Designing a nanobody against the pyocin activator protein PrtN

The target is the pyocin activator protein PrtN from an unclassified Bradyrhizobium, or possibly one domain of it: MLTGDCMTMLDLRQHYSSGGKPASRSFIYALEAQGELPPSVLLGGKRVWSRHAVLERDAARFRKAEERAVSSGKAA

The starting binder is a nanobody of 114 residues: QVQLVESGGGLVQAEGSLRLSCLVSGDIPSVYLMGWYRQAPGKQREFVARITDLDDTKYADSVRGRFTISKDNSKKTLYLQMGSLQPEDTAVYYCRLVPLSDYWGQGTQVTVSS

Backbone model:
Amino acid sequence: MLTGDCMTMLDLRQHYSSGGKPASRSFIYALEAQGELPPSVLLGGKRVWSRHAVLERDAARFRKAEERAVSSGKAA
Amino acid sequence: QVQLVESGGGLVQAEGSLRLSCLVSGDIPSVYLMGWYRQAPGKQREFVARITDLDDTKYADSVRGRFTISKDNSKKTLYLQMGSLQPEDTAVYYCRLVPLSDYWGQGTQVTVSS
């Protein structure tokens, strides 16, 4: 599980910051509830996320957005 | 909260060049995709190019090698450098920003005459 860096809640809040402000914890939990984050794991009692998996989920979300824009041109 | 304004469109002769700009106002997220899409009259909107916050780029096959997407973070501006323009590139070009919800600009007209 440690083949890449792990991210804590603080790291995720910084990762999804906007206008230089960290995202709220509520925002991060909403992403998780929407399936936009990988599953967390407990590491020494602390909840962490794989950085690689987080970046892969960002990329997947972007690919779906690209597909939607083409499909909204009446392919669906 | 975020607004996108395209500019730089216009009339140009075939084989000519144009640079489109998209000014982003408001708070830009740290993780994003920005892109250009186009729609010709009577046709479906199609993908042109996109770039992410990590500078990863992707192009439609129809524009690869002729168009270059770029951004200037300090100016909060997305660019599309269009070269070797052909009449089939005639369309309204739209800027898009994708954090969790989509933002679109109003579009800028590009017309390529023979």
């Amino acid at each position: 599980m440690l083949t890449g860096d792990c991210m804590t809640m603080l790291d995720l809040r910084q990762h999804y910051s906007s206008g230089g402000k960290p995202a709220s914890r509520s925002f991060i939990y909403a992403l998780e509830a929407q399936g936009e984050l990988p599953p967390s794991v407990l590491l020494g009692g602390k909840r962490v996320w794989s950085r690689h998996a987080v970046l892969e989920r960002d990329a997947a979300r972007f690919r779906k957005a690209e597909e939607r824009a083409v499909s909204s041109g009446k392919a669906a | 909260q975020v607004q996108l304004v395209e500019s730089g469109g216009g009339l140009v002769q075939a084989e000519g060049s144009l640079r489109l700009s998209c000014l982003v106002s408001g708070d830009i997220p740290s993780v994003y995709l920005m892109g250009w899409y186009r729609q010709a009259p009577g046709k479906q909107r199609e993908f042109v190019a996109r770039i992410t916050d990590l500078d990863d780029t992707k192009y439609a096959d129809s524009v690869r090698g002729r168009f270059t997407i770029s951004k200037d973070n300090s100016k909060k501006t997305l660019y599309l450098q269009m070269g070797s323009l052909q009449p089939e590139d005639t369309a309204v070009y739209y800027c898009r920003l994708v954090p969790l919800s989509d933002y679109w600009g109003q579009g800028t007209q590009v017309t390529v005459s023979s």

The site spans target residues between Gln14 and Leu31 and between Leu55 and Ala75, in helices and adjoining loops. Numbering is sequential along each chain and follows no antibody scheme. All structures and binding changes come from a computational model, and none is measured.

The model says Ile28→Thr, in the binder's CDR1 loop, leaves binding about the same. The starting nanobody cannot be placed reliably on the target, whereas here the backbone of Thr28 hydrogen bonds to that of target Gly19. This brings no clear gain, so the start remains the running best.

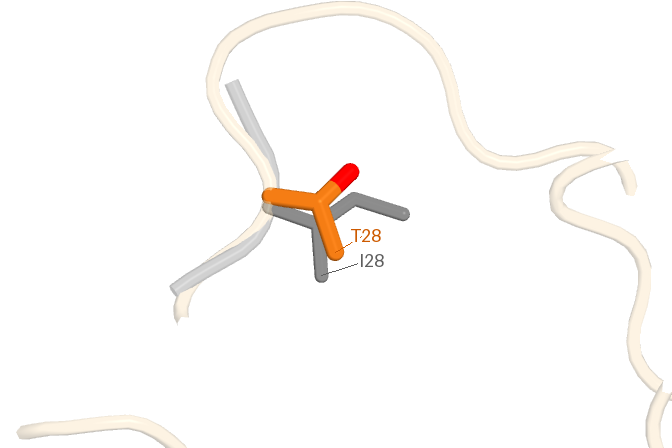
Ile28→Thr has no target residue near enough to draw; close-ups show old side chains in gray, new ones in orange and target residues in blue. Here and below, any dashes link polar atoms that lie close in one sampled model; a bond that most other predictions lack is treated as absent in the text.

The variant with Leu33→Glu in CDR1 and Val98→Ile and Leu100→Ile in CDR3 is predicted to be a worse binder than the running best. Neither design docks convincingly, so contacts cannot explain the loss.

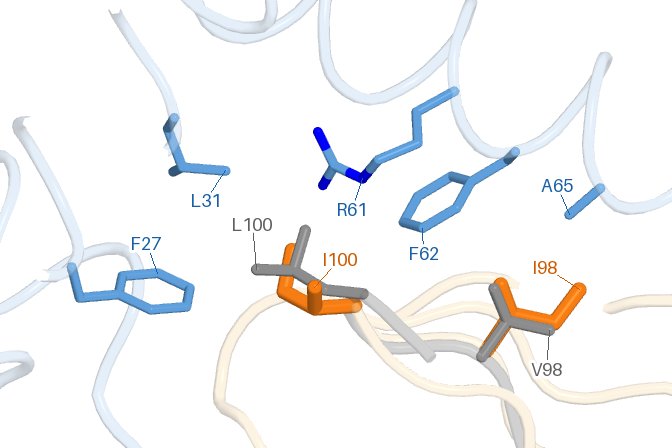
Leu100→Ile and Val98→Ile appear with target Phe27, Leu31, Arg61, Phe62 and Ala65.

Next come Pro29→Ile and Ser30→Asn in CDR1 with Asp55→Gly in CDR2, and the modelled result is a looser binder. Removing proline and adding glycine can make loops more flexible, but without a reliable complex that explanation is a guess.

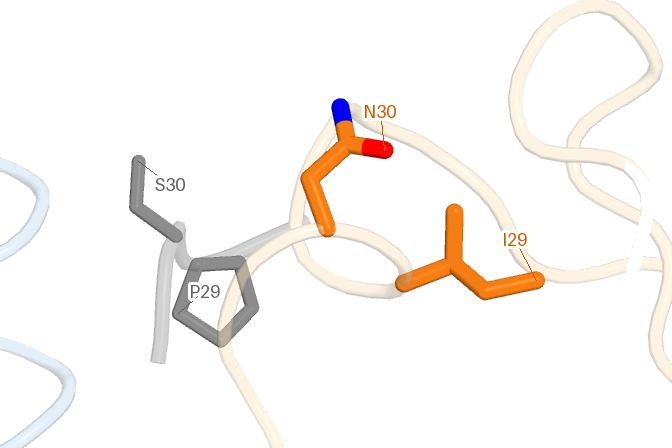
Ser30→Asn and Pro29→Ile are shown with the old binder overlaid on the new pose.

In simulations, the design with Pro29→Val in CDR1 and Lys58→His in CDR2 is predicted to bind less favorably than the running best. Its placement is uncertain, and neither swap can be singled out.

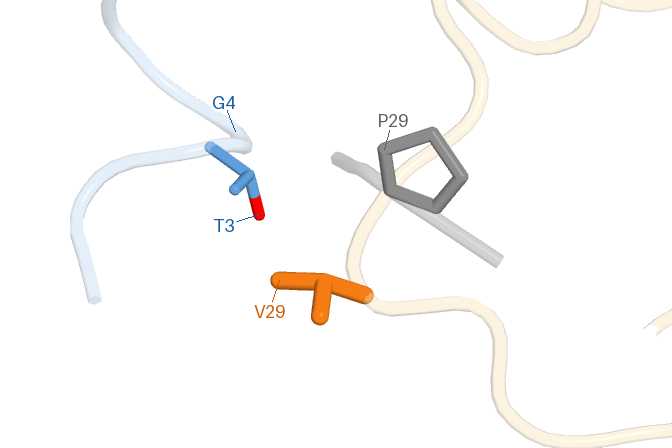
Pro29→Val is overlaid in the new pose beside target Thr3 and Gly4.

With Pro29→Asn and Val31→Lys in CDR1 and Leu100→Tyr in CDR3, predicted binding is weaker. CDR1 becomes more polar and CDR3 bulkier, but no dependable contacts emerge.

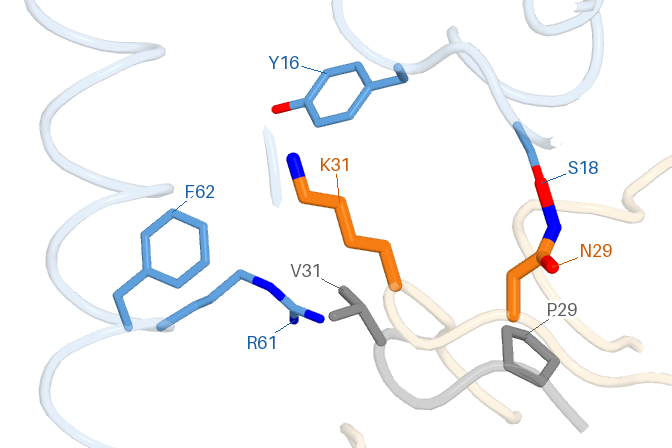
Val31→Lys and Pro29→Asn are overlaid in the new pose beside target Tyr16, Ser18, Arg61 and Phe62.

The model says Ser30→Gly in CDR1, with Arg96→Lys and Pro99→Ser in CDR3, weakens the interface. Both loops may gain flexibility, though the binding geometry stays unresolved.

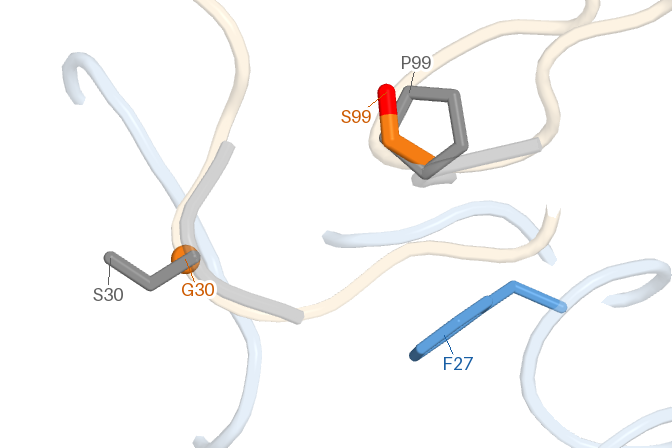
Ser30→Gly and Pro99→Ser are overlaid in the new pose beside target Phe27.

The variant combining Pro29→Ile in CDR1 with Thr52→Ser and Asp55→Gly in CDR2 is a worse predicted binder, again without trustworthy contacts. Every design replacing binder Pro29 so far has lost ground, but always alongside other swaps.

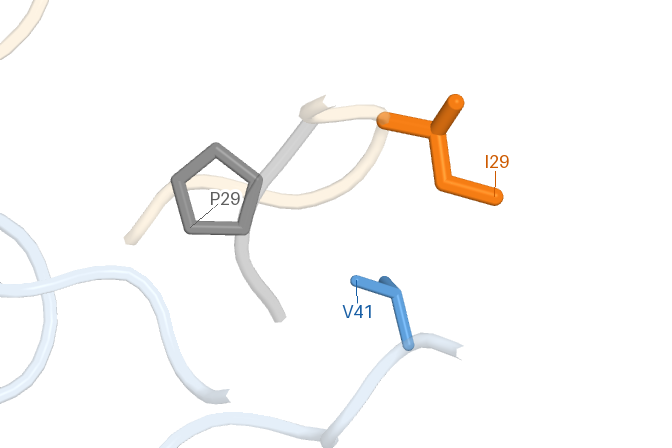
Pro29→Ile is overlaid in the new pose beside target Val41.

Asp27→Arg and Leu33→Tyr, both in CDR1, are evaluated next, and the computed result is a looser binder. One reverses a charge and the other adds an aromatic ring, but no settled complex shows which matters. The start is still the running best.

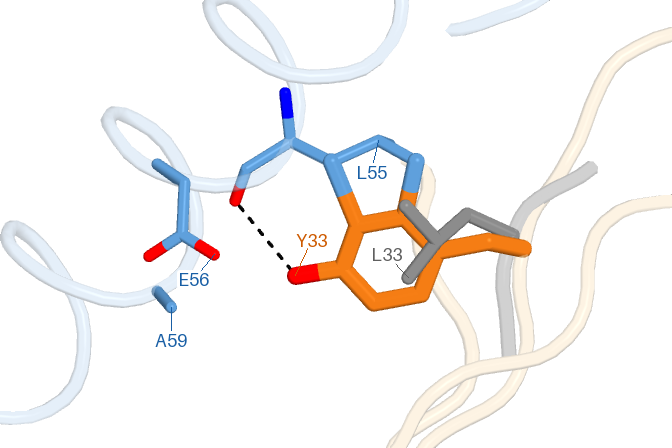
Leu33→Tyr is overlaid in the new pose beside target Leu55, Glu56 and Ala59.

In simulations, the design with Ile28→Thr in CDR1, Arg50→Lys in CDR2 and Leu100→Met in CDR3 is predicted to bind more favorably, and it becomes the running best. A defined interface replaces the uncertain one. Thr28 makes its backbone hydrogen bond with target Gly19, Lys50 rests against target Glu66, and Met100 nestles among target Tyr16, Phe27, Leu31 and Arg61. Methionine is unbranched and flexible, which may let it fit this largely hydrophobic pocket. Thr28 alone made little difference, so the gain probably needs at least one of the other swaps.

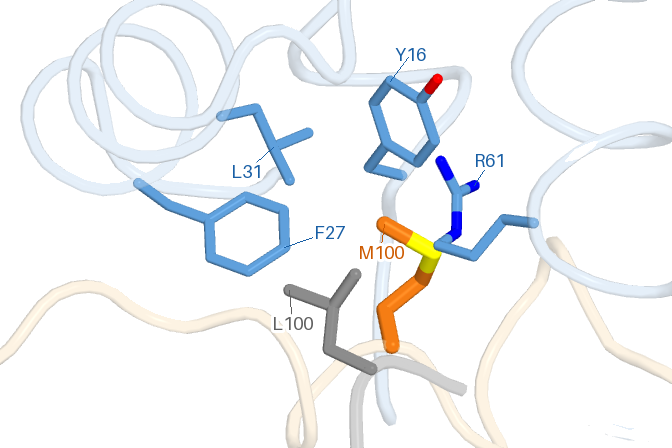
Leu100→Met appears with target Tyr16, Phe27, Leu31 and Arg61.

With Asp53→Tyr in CDR2, predicted binding is far stronger, and the swap is kept. Aspartate has no lasting target contact, while tyrosine lies against target His15 and Phe62. A broad aromatic side chain plausibly covers these rings better than a small charged one. The gain comes even though binder Val31 loses contact with target Phe62.

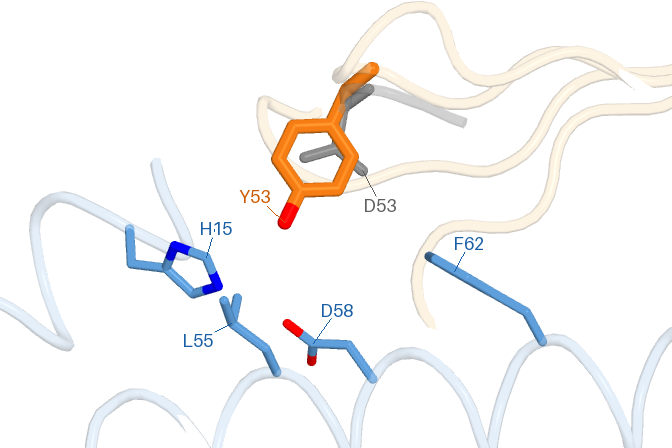
Asp53→Tyr appears with target His15, Leu55, Asp58 and Phe62.

The model says Met100→Ser in CDR3 greatly weakens the interface, so methionine stays. Serine holds none of the contacts with target Tyr16, Phe27, Leu31 and Arg61, and the backbone of binder Pro99 loses its hydrogen bond to target Arg61. This lone swap shows that position 100 matters: serine seems too short and polar to fill the pocket.

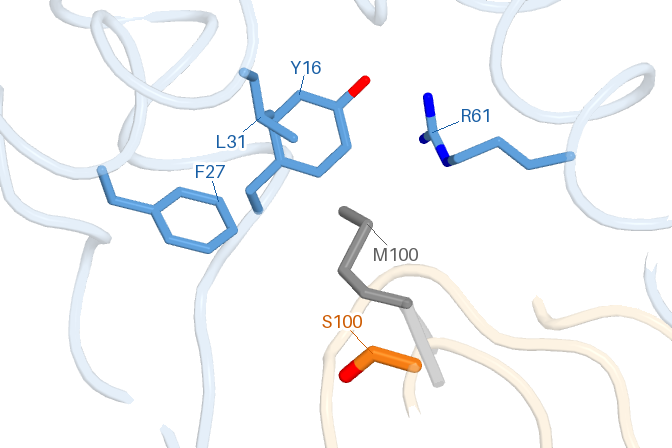
Met100→Ser appears with target Tyr16, Phe27, Leu31 and Arg61.

The variant with Asp27→Thr in CDR1, Tyr53→Ser in CDR2 and Arg96→Gln in CDR3 is predicted to be a far worse binder. In the running best, Asp27 touches target Ser18 and Gly19, Tyr53 covers target His15 and Phe62, and Arg96 hydrogen bonds to the backbone of target Ala65. The variant no longer docks reliably. Losing the tyrosine is a likely contributor, given its earlier effect, but the other swaps may share the blame.

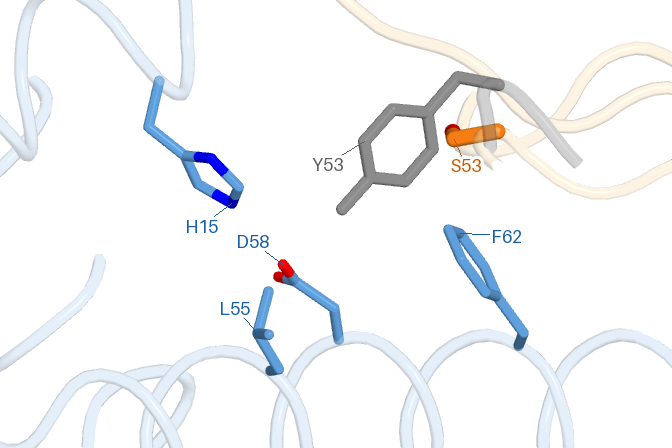
Tyr53→Ser is laid onto the earlier pose beside target His15, Leu55, Asp58 and Phe62.

The next design carries Thr28→Trp in CDR1 with Met100→Tyr and Asp102→Leu in CDR3, and is modelled as a far looser binder. Its placement becomes uncertain, where the running best has Thr28 bonded to target Gly19, Met100 in the pocket and Asp102 in a salt bridge with target Arg68. The large rings may not fit, and leucine cannot form that bridge, but these effects cannot be separated.

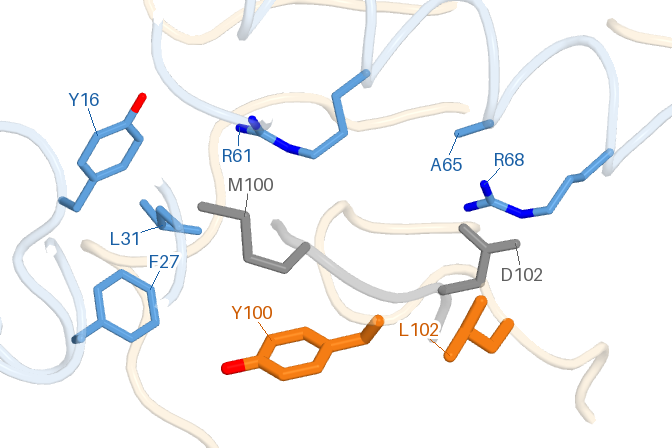
Met100→Tyr and Asp102→Leu are laid onto the earlier pose beside target Tyr16, Phe27, Leu31, Arg61, Ala65 and Arg68.

In simulations, the design with Arg96→Tyr and Pro99→Asp, both in CDR3, is predicted to bind more favorably, and both swaps carry forward. Like arginine, Tyr96 touches target Ala65 and hydrogen bonds to its backbone. It also reaches target Ala69 and removes a positive charge near target Arg68, probably easing repulsion. Asp99 keeps the backbone hydrogen bond to target Arg61, and binder Val98 gains contact with target Phe62. Neither swap is tested alone, so the credit belongs to the pair.

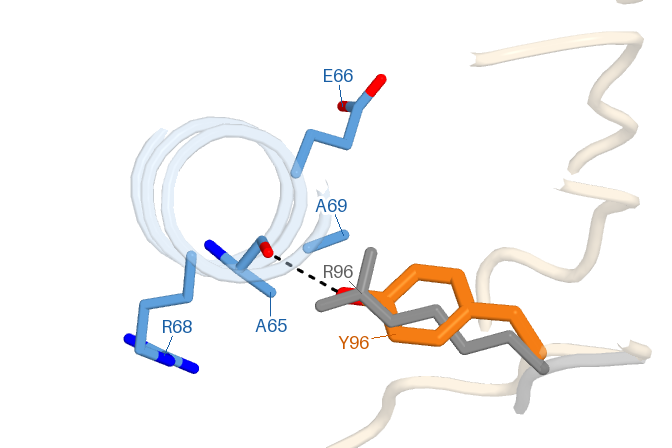
Arg96→Tyr appears with target Ala65, Glu66, Arg68 and Ala69.

With Pro29→Asn in CDR1, predicted binding is about the same, and proline stays. Proline only grazes target Ser17 and Ser18, whereas asparagine leans on target Tyr16 and hydrogen bonds to its backbone. However, binder Asp27 and Thr28 lose their backbone hydrogen bonds to target Ser18 and Gly19, so gains and losses appear to cancel.

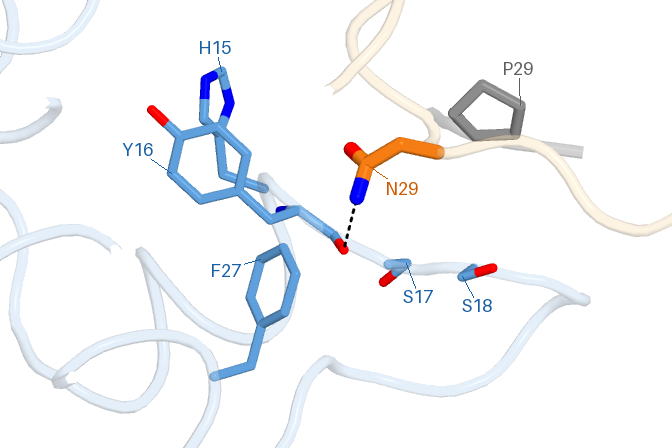
Pro29→Asn appears with target His15, Tyr16, Ser17, Ser18 and Phe27.

The model says Leu33→Arg in CDR1 greatly weakens the interface, and leucine is retained. Arginine preserves the contact with target Phe62 and adds a salt bridge to target Glu66. Yet binder Lys50 stops resting against that glutamate, and binder Arg45 loses its hydrogen bond to the backbone of target Ala69. The new arginine may compete with Lys50 and shift the binder, costing more than its salt bridge gains.

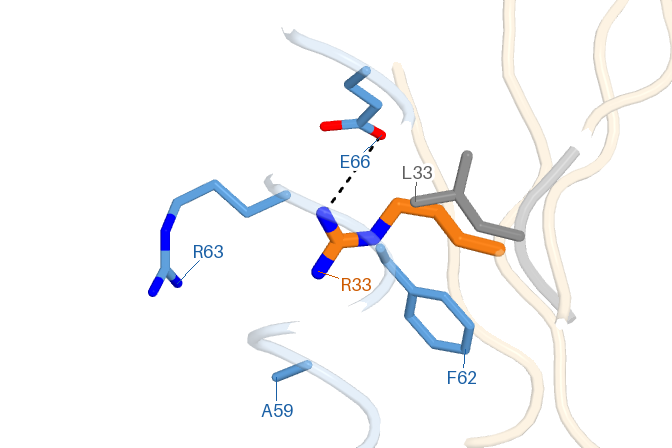
Leu33→Arg appears with target Ala59, Phe62, Arg63 and Glu66.

The best design overall carries Ile28→Thr, Arg50→Lys, Asp53→Tyr, Arg96→Tyr, Pro99→Asp and Leu100→Met. It has a confidently modelled interface and is predicted to bind far better than the start: QVQLVESGGGLVQAEGSLRLSCLVSGDTPSVYLMGWYRQAPGKQREFVAKITYLDDTKYADSVRGRFTISKDNSKKTLYLQMGSLQPEDTAVYYCYLVDMSDYWGQGTQVTVSS

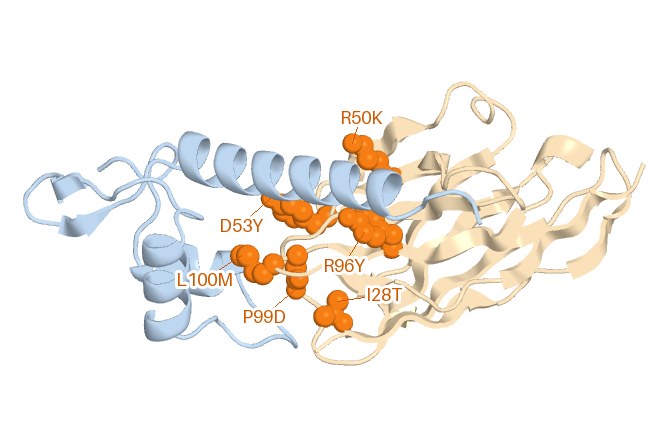
The final complex shows the target in pale blue and the binder in pale orange, with changed side chains as orange spheres.

The predictions favor a flexible hydrophobic side chain, methionine, at binder position 100, facing target Tyr16, Phe27, Leu31 and Arg61. They also favor tyrosine at 53, although its contacts with target His15 and Phe62 are not evident in the final model, leaving its role there uncertain. Along the target helix, nonpolar binder Leu33 and Val98 meet target Phe62, and uncharged Tyr96, introduced with Asp99, covers target Ala65 and Ala69.

Around this core, the favored design pairs opposite charges: binder Lys50 with target Glu66, and binder Asp102 with target Arg68. Binder Asp27, Thr28 and Ser30 hold the target's Ser17 to Gly19 loop through backbone hydrogen bonds, while the binder's framework residues Tyr37, Gln39, Arg45 and Trp104 meet the target between Ala69 and Gly73. The predictions argue most clearly against serine at 100 and arginine at 33. More tentatively, since these swaps come in groups, they discourage bulky rings at 28 and 100, a small side chain at 53, and loss of the negative charge at 102.